Q: What surface does the binder cover on this target, a type II toxin-antitoxin system RelE/ParE family toxin from Geminocystis?

A: It covers two helices and a neighboring strand, where aromatic and aliphatic side chains lie among charged ones. The structures are predictions, and each effect on binding is inferred from them rather than measured.

Q: Here is the target: MSLLIRVSTKASQDLEDLFNYLARENESIAFKFFDSSRETIALLAKMPNLGKSCQIANPKLKGLRQYRFKGFNKFLVFYFVSDNLLIIVRVLQGNRDIETILNKE

And here is the starting minibinder, 77 residues long: MIKEFVKEAKEYLEKLKNNPEIFKFDDFDVYYTVHYFKFKAIMLSKKTEDEDEKEKLEDLIDEIKDFIEEEEEKLDQ

Co-folded model of the target and the binder:
Amino acid sequence: MSLLIRVSTKASQDLEDLFNYLARENESIAFKFFDSSRETIALLAKMPNLGKSCQIANPKLKGLRQYRFKGFNKFLVFYFVSDNLLIIVRVLQGNRDIETILNKE
Amino acid sequence: MIKEFVKEAKEYLEKLKNNPEIFKFDDFDVYYTVHYFKFKAIMLSKKTEDEDEKEKLEDLIDEIKDFIEEEEEKLDQ
Repeated sequence: MSLLIRVSTKASQDLEDLFNYLARENESIAFKFFDSSRETIALLAKMPNLGKSCQIANPKLKGLRQYRFKGFNKFLVFYFVSDNLLIIVRVLQGNRDIETILNKE
Repeated sequence: MIKEFVKEAKEYLEKLKNNPEIFKFDDFDVYYTVHYFKFKAIMLSKKTEDEDEKEKLEDLIDEIKDFIEEEEEKLDQ
């Protein structure tokens, strides 16, 4: 059984920003990223424990997990499960200061 | 090709607007389909040299962005 998916406003902005970043270099790559993000999130809705647990001090993000996009291993999706929802919190490039960014959520 | 794309996108958007109890924006497939149409319209608008096609694509882009903004406000309540 698959969880219902909720993409947060910030995660939606993250996806658009990354799409536009990639599209400036190569439109085909940007659409491949978009497809990968859809497929990866759909997989996590079926198998939410695939992602690695995150140890984040922010109590609002208790149970947070991270997972790499298939074919785009520099990009991470951050999510958690609440009730019957897979909640997509952020989509970030792995070279950013992830802990600082997420602690401000 | 662009004319057919614009027609398809507008028909999809009208379907969503006319059937909000069936096609909800927080539905994952609806969310991704709306954003697909937006991204594709933007990319086509950058490539076309035909002024009429560009205007139709820009109008479509504005319509999609307005729809997304309205739906996101509803989810924020």

What happens when the binder takes D29E, Y31H and M43L together?

A: They are expected to hurt badly. All sit in the binder's third helix, which supplies most of the interface. E29 keeps the salt bridge to target R38, and L43 still meets target E27 and F31. H31 keeps the hydrogen bond to target S12 but loses target V7. The smaller ring may be responsible, though the mutations are not separated.

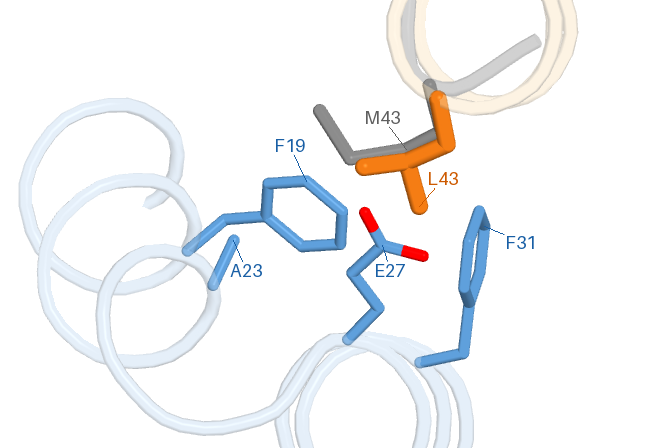
M43L near target F19, A23, E27 and F31, with the old side chain gray, the new one orange and target residues blue. Each close-up shows one of several predicted models, with close polar atoms joined by dashes; the description keeps to bonds found in a majority of the models.

Q: What about M43Q alone?

A: This is expected to help, and the variant becomes the parent sequence. Glutamine lies against target E27 and F31, just as methionine does, so the contacts leave the gain unexplained.

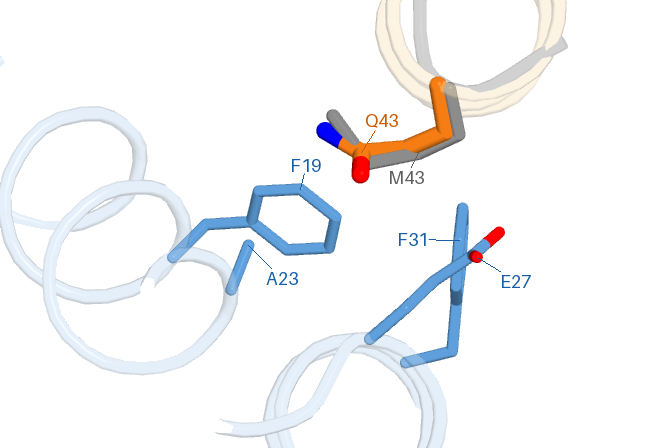
M43Q with target F19, A23, E27 and F31.

Q: How do Y36F and F39T fare?

A: The pair is expected to hurt severely, and the binder can no longer be placed reliably. In the parent sequence, Y36 rests on target F31 and F34, while F39 reaches target E16, F19, F31 and F34. Threonine is probably too small for that aromatic patch, but the lost tyrosine hydroxyl could also matter.

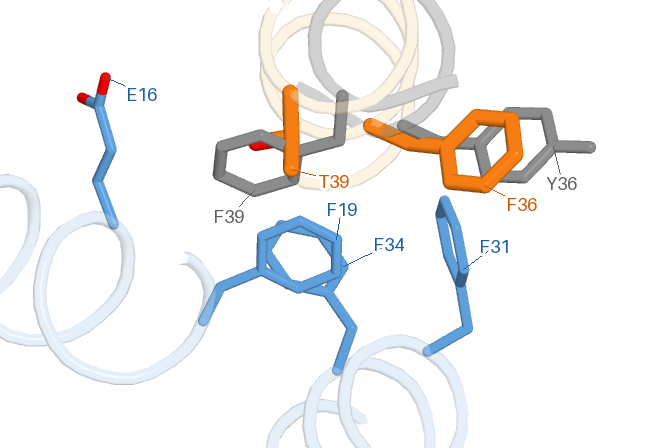
F39T and Y36F with target E16, F19, F31 and F34.

Q: And D27P, H35T and I42M?

A: Together they are expected to help, giving a new parent sequence. Binder position 27 has no lasting target contact either way, T35 retains histidine's contact with target F34, and M42 newly grazes target E16 and N20. Elsewhere, binder E72 gains a hydrogen bond to target T9, and binder D76 replaces D26 as the salt-bridge partner of target R6. No single mutation can take the credit.

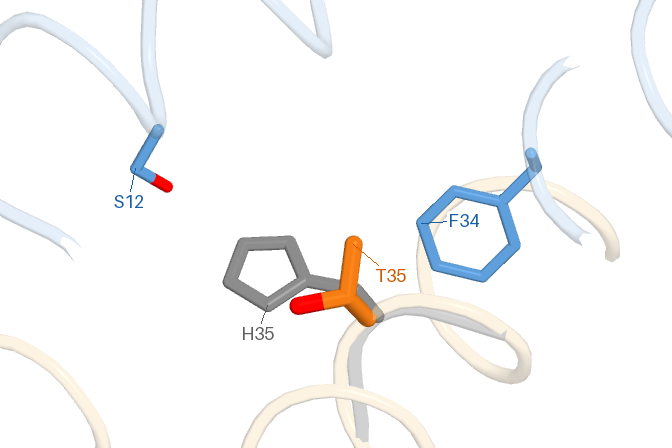
H35T with target S12 and F34.

Q: Does L75Y, in the fourth helix, change anything?

A: Little change is expected, so the parent sequence stays. Leucine leans on target R6, whereas tyrosine only brushes it, and binder D76 loses its salt bridge to that arginine. This edge of the interface seems to contribute little.

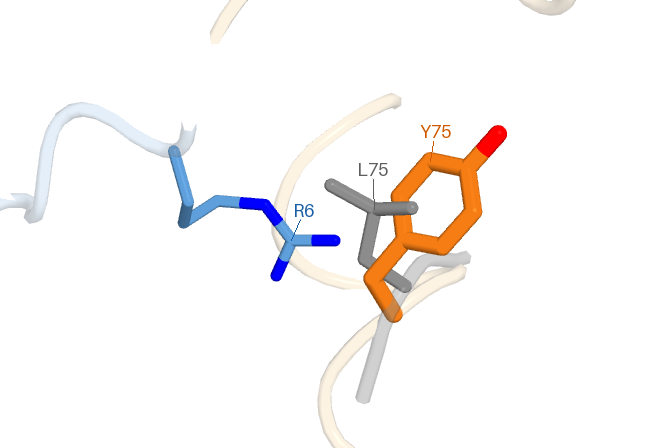
L75Y with target R6.

Q: What if Q43M restores the methionine?

A: That is expected to be about neutral, and Q43 is kept. Glutamine now contacts target F19, E27 and F31, and methionine adds target A23. Glutamine's earlier advantage evidently depends on the surrounding sequence or is not robust.

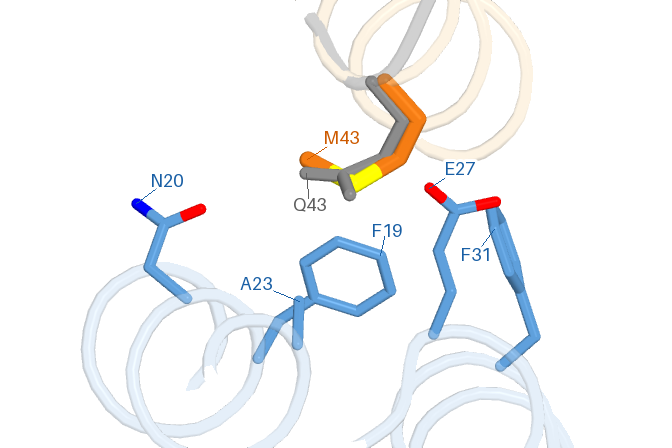
Q43M with target F19, N20, A23, E27 and F31.

Q: What comes of F25Q with Y36R?

A: They are expected to help, and both enter the parent sequence. Position 25, in the binder's second helix, makes no consistent target contact before or after. Y36 touches target F31 here, while R36 spans target F31 and F34 and forms a salt bridge with target D35. Arginine plausibly suits aromatic rings beside an acid, having a long stem and a charged tip, though F25Q may contribute.

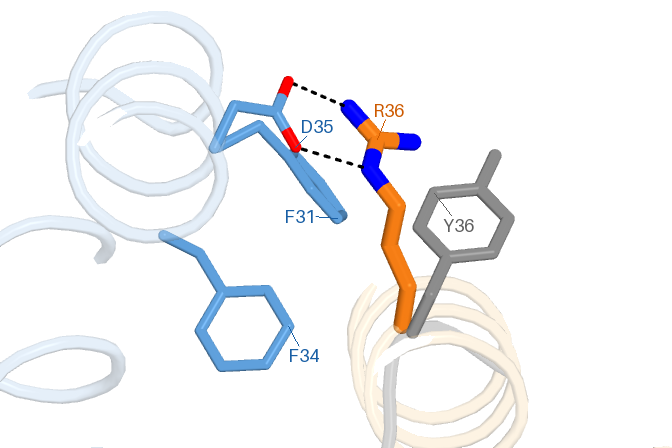
Y36R with target F31, F34 and D35.

Q: How does Y32K compare?

A: It is expected to hurt greatly and is dropped. Tyrosine lies against target F34, S37 and R38 and hydrogen-bonds to S37. Lysine instead contacts target F31 and F34 and pairs with target D35, and the binder shifts. Binder R36 loses target F34 and D35, and binder Y31 loses its hydrogen bond to target S12. New contacts from binder D26 and P27 do not compensate, suggesting that the tyrosine holds the helix in register.

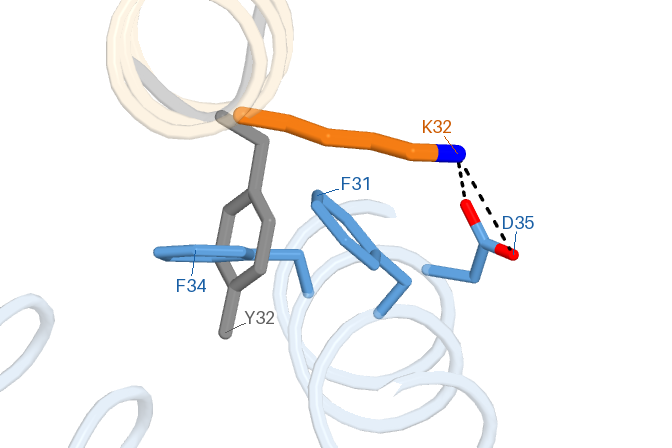
Y32K with target F31, F34 and D35, the old binder laid onto the new pose.

Q: What do D29I and Y31W do?

A: They are expected neither to help nor to hurt, leaving the parent sequence in place. I29 trades the salt bridge with target R38 for packing against it. W31 gives up the hydrogen bond to target S12 but keeps touching target V7 and S12 and adds L15 and F34. Binder Y32 moves its hydrogen bond from target S37 to D35. Extra packing may offset the lost polar contacts.

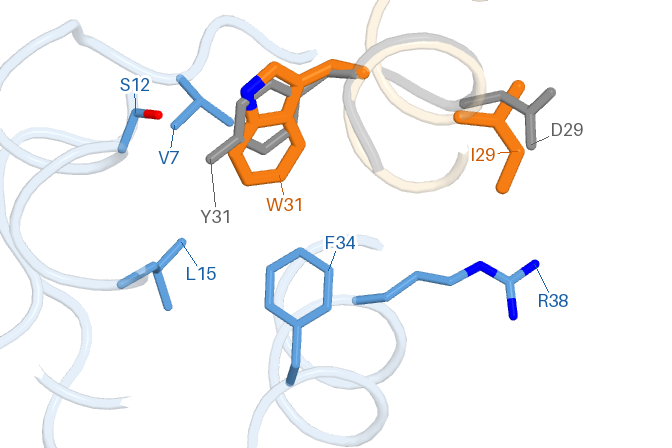
Y31W and D29I with target V7, S12, L15, F34 and R38.

Q: And K38R with F39M?

A: This variant is expected to hurt. Binder R38 preserves lysine's salt bridge to target E16. M39 still meets target F19, F31 and F34 but not E16, and binder Y31 loses its packing against target V7 and S12. A flexible methionine may seat the helix less well than a ring, although the arginine cannot be ruled out.

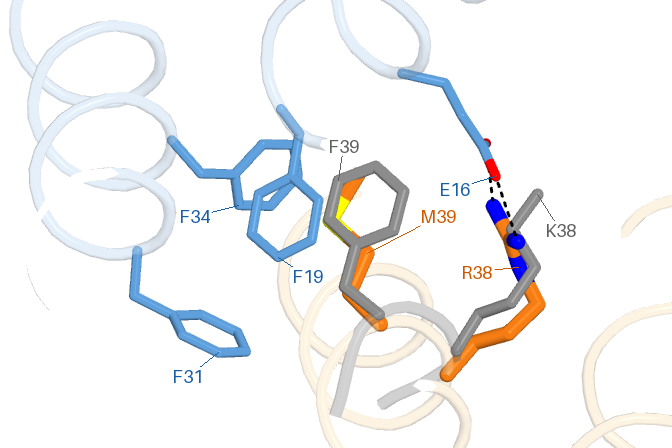
F39M and K38R with target E16, F19, F31 and F34.

Q: What is the effect of R36H, M42G and K47N?

A: The combination is expected to hurt. H36 stays against target F31 and F34 but lacks the salt bridge to target D35. N47 merely skims target E27, with which lysine forms a salt bridge. G42 loses the light contact with target E16 and N20 and may loosen the helix. Any of these could account for the setback.

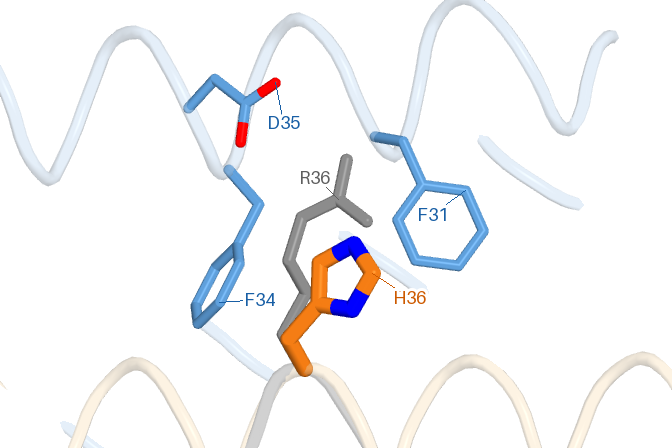
R36H with target F31, F34 and D35.

Q: What about D29L, K40D and E72A?

A: They are expected to hurt heavily, with no dependable binding position emerging. In the parent sequence, D29 pairs with target R38, K40 rests on target F31, and E72 grazes target T9. Since an earlier variant tolerates isoleucine at 29, suspicion falls on D40, a short acid beside a nonpolar ring, but that is an inference.

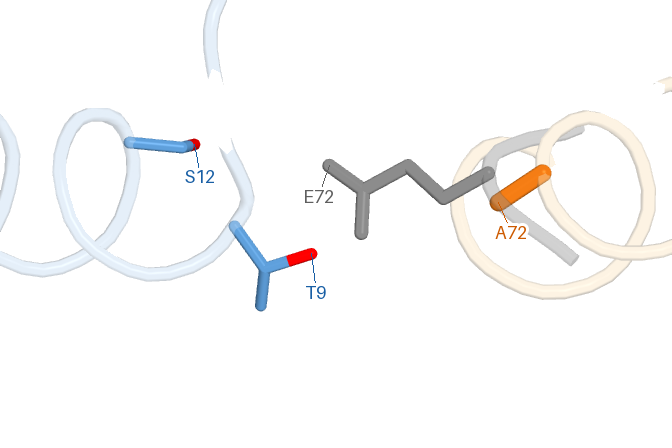
E72A with target T9 and S12, the variant laid onto the earlier design's pose.

Q: What does K40V do by itself?

A: No real difference is expected, and K40 stays. Valine contacts target F31 as lysine does, and binder Q43 gains a hydrogen bond to target E27. Position 40 appears to need some nonpolar surface more than a positive charge.

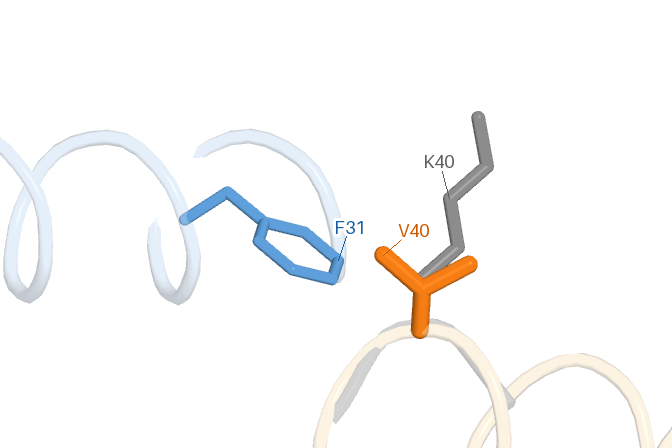
K40V with target F31.

Q: How about F28Y, D29S and F39V?

A: These are expected to hurt a great deal. Y28 keeps phenylalanine's contacts with target I5, V7, R38 and I41, but S29 cannot form the salt bridge to target R38, and V39 loses target E16 and F34. Binder Y31 also loses target V7, and binder Y32 switches its hydrogen bond from target S37 to D35. Shrinking position 39 is a likely cause, though not an isolated one.

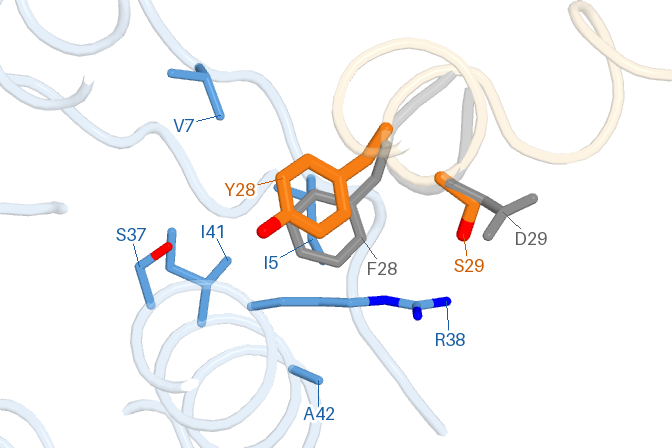
F28Y and D29S with target I5, V7, S37, R38, I41 and A42.

Q: And F28T with T35E?

A: Expect these to hurt. T28 retains target I5 but loses target V7, R38 and I41. Binder E35 still touches target F34, yet brings a negative charge close to target E16. Lost packing and repulsion may both outweigh the new contacts that binder D29 and Y32 make with target R38.

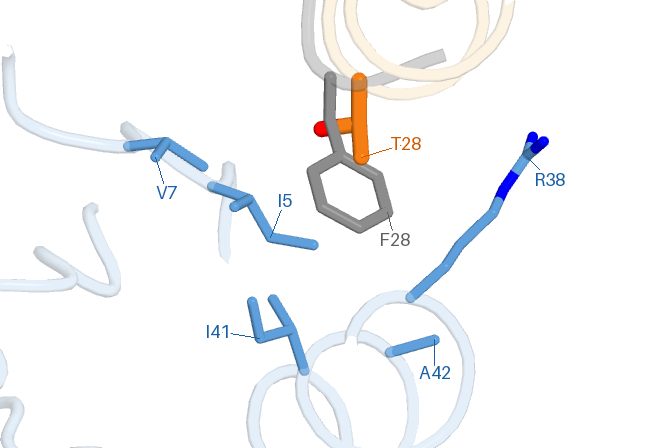
F28T with target I5, V7, R38, I41 and A42.

Q: What happens with Y32K, T33Y and F39L?

A: The variant is expected to hurt sharply, and its placement on the target becomes uncertain. It removes the rings of Y32 and F39, which both contact target F34, and adds bulk where T33 just brushes target R38. Y32K is damaging alone, so the other mutations cannot be judged.

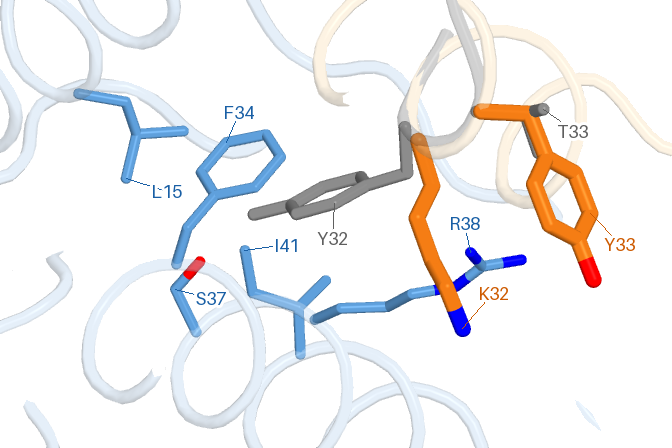
Y32K and T33Y with target L15, F34, S37, R38 and I41, the variant laid onto the earlier design's pose.

Q: Which design is best overall?

A: The one carrying F25Q, D27P, H35T, Y36R, I42M and M43Q. It is predicted to bind far better than the start, with a confidently modelled interface.

Its sequence is: MIKEFVKEAKEYLEKLKNNPEIFKQDPFDVYYTVTRFKFKAMQLSKKTEDEDEKEKLEDLIDEIKDFIEEEEEKLDQ

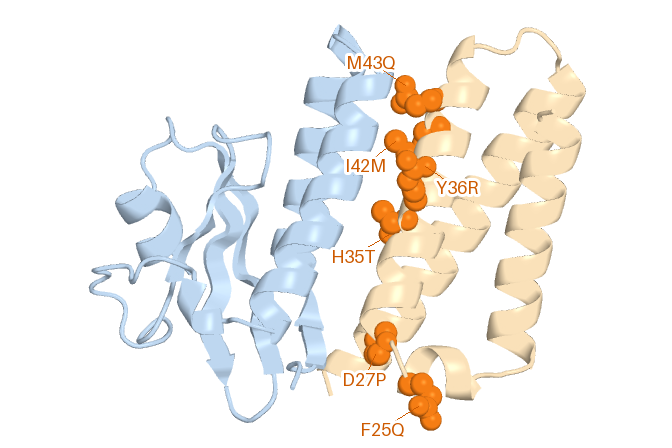
The final complex, with the target pale blue, the binder pale orange and side chains that differ from the start as orange spheres.

Q: What does this target want from a binder?

A: The predictions favor a helix with an aromatic core. Binder F28 covers target I5, V7 and I41, while binder Y31, or perhaps tryptophan, covers target V7 and S12. Binder Y32 sits against target F34 and hydrogen-bonds to target S37, and binder F39 meets target F19, F31 and F34. The evidence is clearest for Y32, since the others change only alongside further mutations.

Around that core, the favored design matches charges: binder R36, K38 and K47 face target D35, E16 and E27 respectively, and binder D29 faces target R38, though that pairing seems replaceable. Binder position 40 accepts lysine or valine, and 43 glutamine or methionine. The predictions argue against lysine at 32 and, less directly, against smaller side chains at 28, 31 and 39 or acids at 35 and 40.